Engineer: The target is a DUF6566 domain-containing protein from Nitrospirota: MSKNVTYREYTISSTPLHLLERDEWKSEIVISSEREGIVTARRYADETTYTTEEAADNHGIQLGQDIIDGKAPELSGNYDEDESFKA

The starting minibinder is: PLPIDLSPDELKRVFDRAFDDVYEMMEKLGIKKLYYPIEVEFKGYIFLFVLKRLPSGGLRIVNLNVMRAEDRRNQ

Analyst: All structures and binding effects here are predictions from modelled interfaces, not measurements.

Engineer: What does K33R/K52R/N63R do to the starting design?

Analyst: Computed binding stays about level, so the start remains the reference. Binder loop residue 33 trades packing against target E81 for packing against target L75 and a hydrogen bond to its backbone. Binder strand positions 52 and 63 had little or no contact, and neither arginine finds a steady partner.

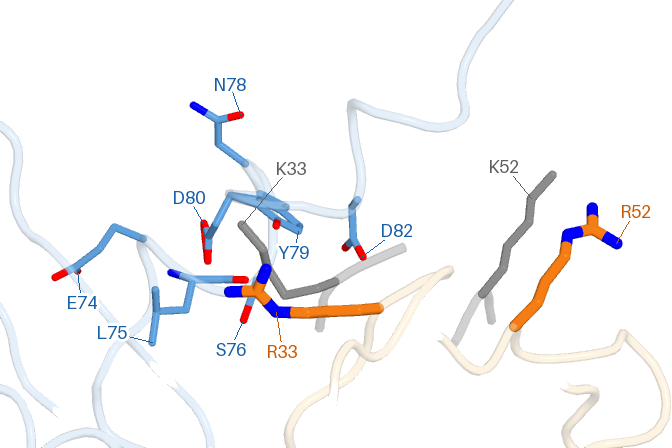
K33R and K52R near target L75, Y79 and D80, with old side chains gray, new ones orange and target residues blue. Only one of the repeated predictions is pictured each time, with dashes for its possible hydrogen bonds; only those that persist from model to model count as bonds in the text.

Engineer: And R17V/K52A?

Analyst: It is predicted to bind far worse, with no reliable pose. From the binder's helix, R17 hydrogen-bonds to target S33, T40 and the I38 backbone, and packs against target R35. Valine lacks both the reach and the polar tip, a likelier problem than shortening the peripheral K52.

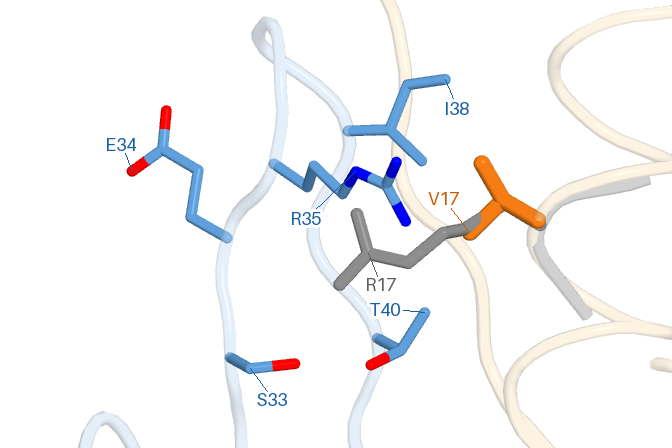
R17V beside target S33, R35, I38 and T40.

Engineer: How does V14D/L29F/I38W fare?

Analyst: Computed binding drops sharply, and the placement becomes uncertain. In the binder, V14 grazes target I38, L29 rests on target I68, and strand residue I38 lies against target R42. A new charge and two bulky rings could each disturb that fit.

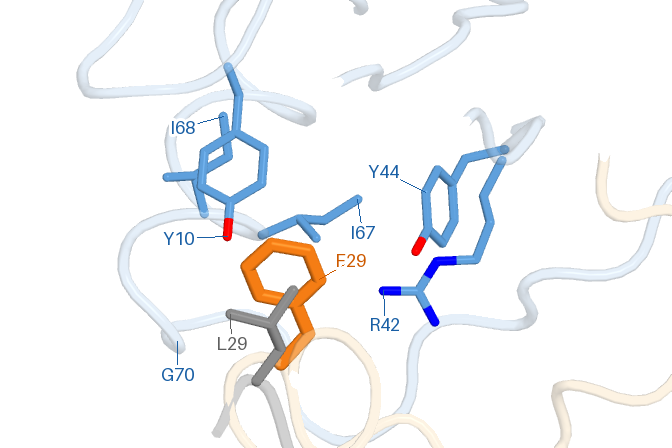
L29F near target Y10, I67, I68 and G70.

Engineer: What about L29S/F42Y?

Analyst: That is predicted to weaken binding greatly, leaving no dependable pose. Serine gives up the leucine's nonpolar bulk against target I68. Binder F42 sits on target G37 and I38, where an added hydroxyl might be awkward. Either could be responsible.

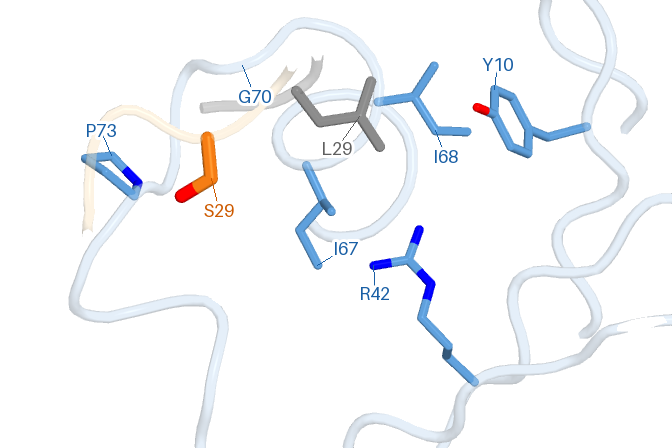
L29S, overlaid on the reference pose, near target I67, I68 and G70.

Engineer: Next, R17L/Y35N/P37V?

Analyst: Predicted binding is much worse, with no settled arrangement. Leucine, like valine, cannot make binder R17's side-chain hydrogen bonds. Binder Y35 has no steady contact and P37 only brushes target R42, though replacing them could alter their strand.

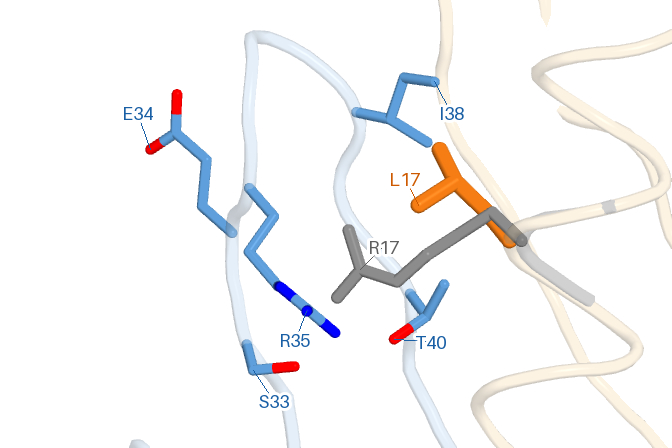
R17L, overlaid on the reference pose, beside target S33, R35 and T40.

Engineer: What happens with K32R/F42R?

Analyst: Computed binding falls a long way, and no convincing complex emerges. Binder K32 has no lasting contact, so I suspect position 42, where a flexible, charged chain replaces the ring covering target G37 and I38.

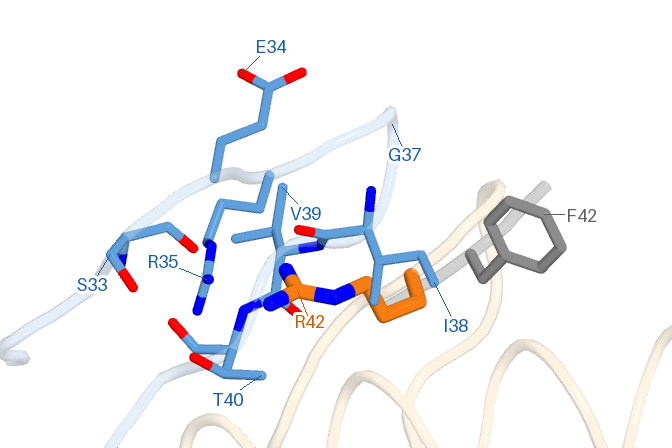
F42R, overlaid on the reference pose, near target R35, G37 and I38.

Engineer: And E39R/V40I/K52D?

Analyst: This mutant is predicted to bind far worse and has no trustworthy pose. Binder E39 pairs backbone to backbone with target A41, while V40 packs against target T40. Extra bulk or the two charge reversals might upset this strand pairing, but the contacts don't say which.

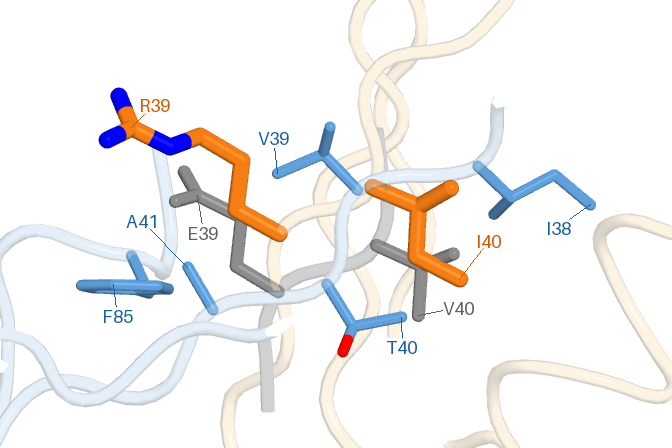
E39R and V40I beside target V39, T40 and A41.

Engineer: What does R13A/I31T do?

Analyst: It is predicted to weaken binding severely, leaving the pose unresolved. Binder R13 hydrogen-bonds to the target E36 backbone and leans on target I38, both beyond an alanine side chain's reach. Binder loop residue I31 lightly touches target Y44 and I67, among others, and threonine makes that spot more polar.

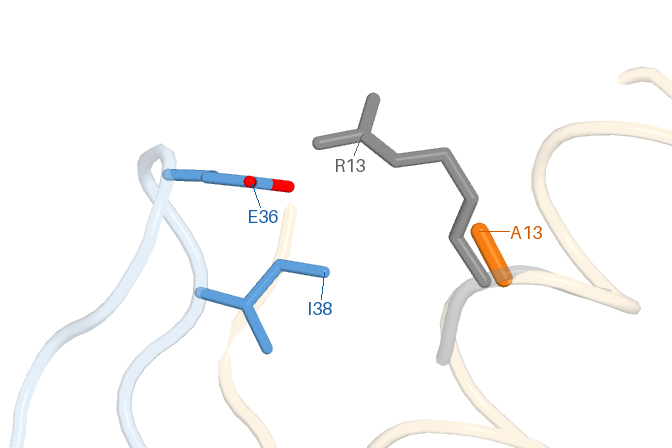
R13A, overlaid on the reference pose, beside target E36 and I38.

Engineer: How about Y35F/Y36H?

Analyst: Computed binding goes up, and this becomes the reference. Neither binder tyrosine had a steady contact; F35 now just grazes target D80, and H36 has no regular partner. Binder E24 loses a hydrogen bond to target Y10 but also escapes the like charge of target E9. That relief may help, though the contacts don't clearly explain the gain.

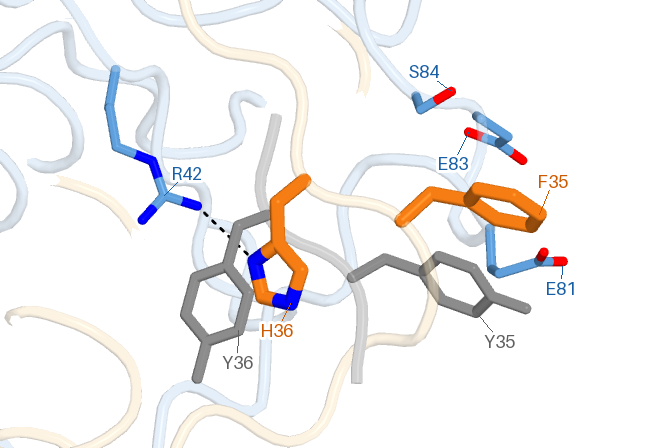
Y35F and Y36H near target R42, E81, E83 and S84.

Engineer: On that reference, what about D9N/L29N/K33R?

Analyst: It is predicted to bind much worse, without a credible pose. Binder K33 now has a salt bridge with target D80, which arginine might not reproduce. Binder L29 lightly touches target I67 and G70, and D9 has no steady partner. No single cause stands out.

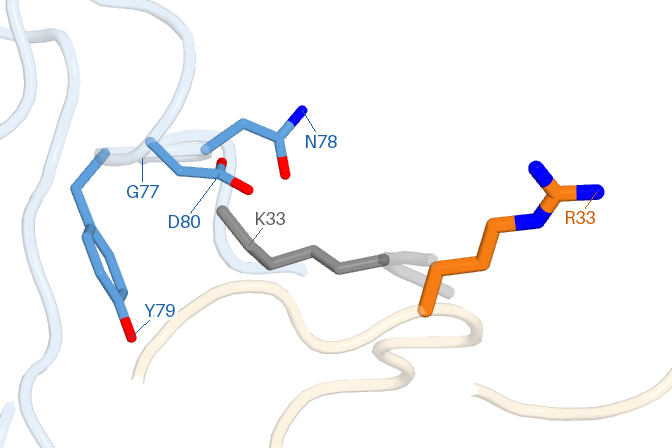
K33R, overlaid on the reference pose, near target G77, Y79 and D80.

Engineer: And R13M/E39M/E41F?

Analyst: Predicted binding is essentially unchanged, so the reference stays. Binder M13 keeps the packing on target I38 but loses arginine's salt bridge and hydrogen bond to target E36. Binder M39 and F41 retain their backbone bonds to target A41 and V39, with F41 also packing on the latter. Strand pairing uses the main chain, which probably explains the tolerance, though gains and losses may also cancel.

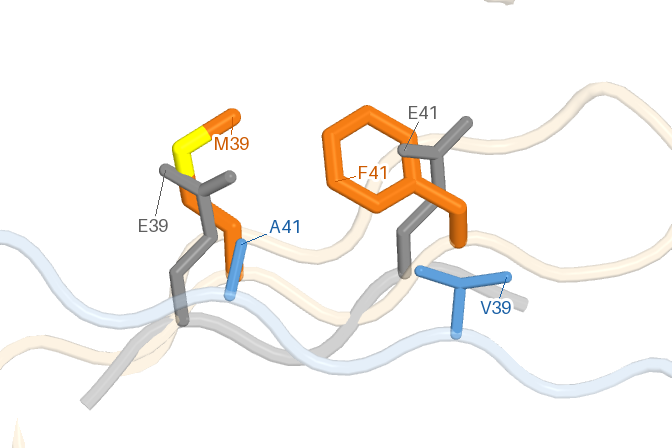
E41F and E39M beside target V39 and A41.

Engineer: What comes of P3K/L29N/K33R?

Analyst: Computed binding goes down steeply, and the binder shifts position. Its N29 only skims target I67, I68 and G70, while R33 packs on target Y79 instead of forming the salt bridge to D80. Binder position 3 has no steady contact either way. The lost bridge may go uncompensated.

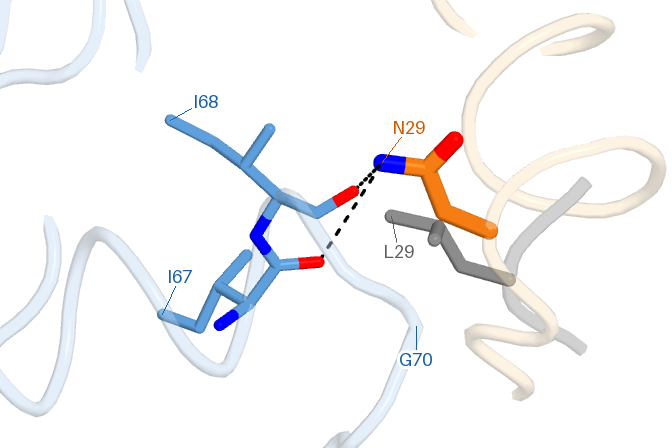
L29N near target I67, I68 and G70, with the old binder overlaid on the new pose.

Engineer: And L29N/I31Q/K33R?

Analyst: That is predicted to weaken binding greatly, with no clear placement. Besides putting the salt bridge to target D80 at risk, it makes two nonpolar binder residues polar. I31 only brushes target Y44, so it may matter more for supporting its own loop.

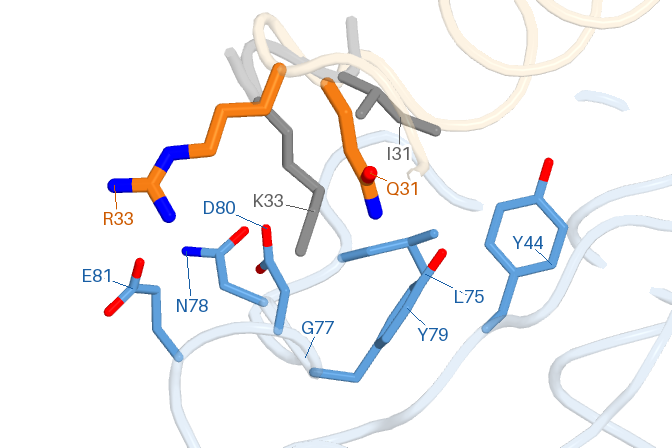
K33R and I31Q, overlaid on the reference pose, near target Y44, Y79 and D80.

Engineer: What about L29N/K33R/P37Q?

Analyst: It is predicted to bind better and becomes the reference. The pose shifts, and binder N29 hydrogen-bonds to the backbone of target I67, K71 and A72, where a helix gives way to a loop. An amide suits such exposed backbone groups. Binder R33 leaves target D80 to pack on G77, and Q37 makes a backbone hydrogen bond to target R42. Binder K28 also engages target I68, while M25 moves from target R42 to Y10.

L29N/K33R fared badly with other partners, so replacing the rigid proline may permit this fit. That is an inference, since P37Q is never tried alone.

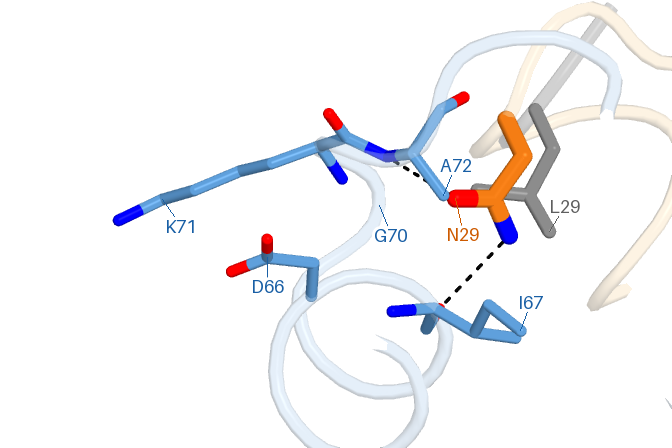
L29N beside target I67, G70, K71 and A72.

Engineer: From there, what does D9N/I31Q do?

Analyst: Computed binding drops heavily, and no firm pose remains. Neither binder residue has a steady target contact, so the interface doesn't explain it. Every mutant making I31 polar fares badly, which hints at a structural role, although each carries other substitutions.

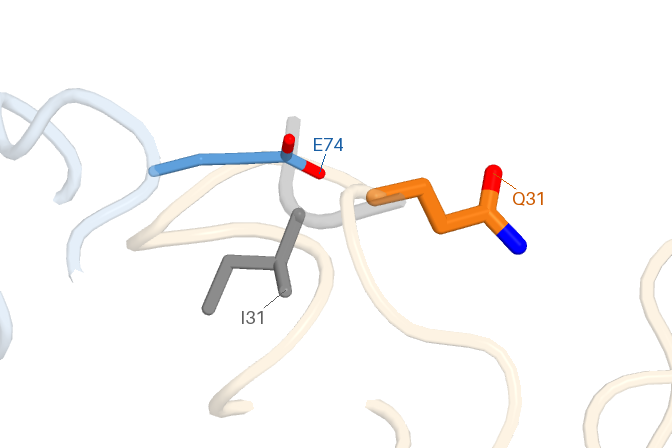
I31Q, overlaid on the reference pose, near target E74.

Engineer: And N29S/F35Y/L48P?

Analyst: It is predicted to bind far worse. Binder S29 merely grazes the target backbone that asparagine hydrogen-bonded, probably because it is too short. Y35 gains packing on target F85, but binder R17 loses its bonds to target S33 and I38. Binder P48 has no steady contact, yet proline could distort its strand, so serine cannot take all the blame.

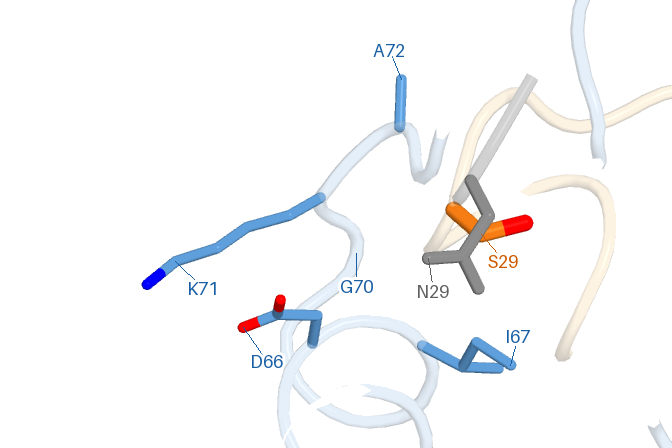
N29S beside target I67, G70, K71 and A72.

Engineer: How does I38F/E39D/R53M fare?

Analyst: Predicted binding falls sharply, with no reliable pose. Binder I38 fits against target T40 and R42, where a ring may crowd. Aspartate favors strands less than glutamate and could loosen the pairing with target A41. Binder R53 has no regular target partner.

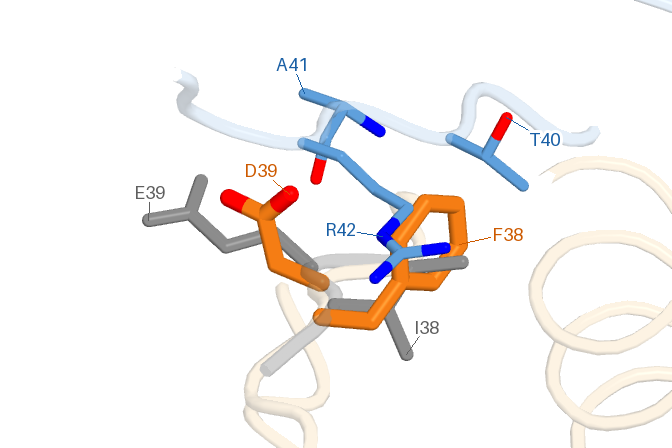
I38F and E39D, overlaid on the reference pose, beside target T40, A41 and R42.

Engineer: Which design is best overall?

Analyst: The one carrying Y35F/Y36H and L29N/K33R/P37Q, which is predicted to bind far better than the start, with a confidently modelled interface: PLPIDLSPDELKRVFDRAFDDVYEMMEKNGIKRLFHQIEVEFKGYIFLFVLKRLPSGGLRIVNLNVMRAEDRRNQ

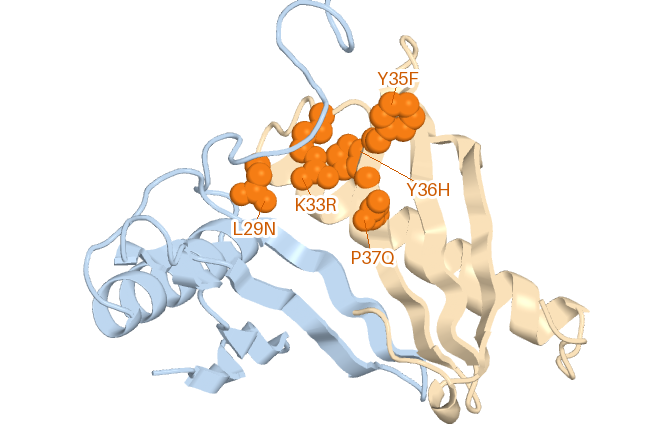
The whole final complex, with the target pale blue, the binder pale orange and side chains that differ from the start as orange spheres.

Engineer: What does this target want from a binder?

Analyst: The predictions favor a strand that pairs through binder positions 39 and 41 with target A41 and V39. Those side chains have some freedom, while the neighboring nonpolar I38, V40 and F42 cover the target from G37 to R42. Binder H36 and Q37 add hydrogen bonds to target R42 in the final design.

On the binder's helix, the predictions favor arginine at 17 reaching target S33 and I38, aspartate at 21 bonding to target T40, and a long side chain at 13 against target I38. Asparagine at 29, alongside K28, holds the target backbone around I67 to A72, but is favored only in combination with R33 and Q37.

They disfavor nonpolar residues at binder position 17, aromatic rings at 38, polar replacements at 31 or 42, serine at 29 and proline at 48. Each of those comes from combined substitutions, so they are cautions rather than isolated effects.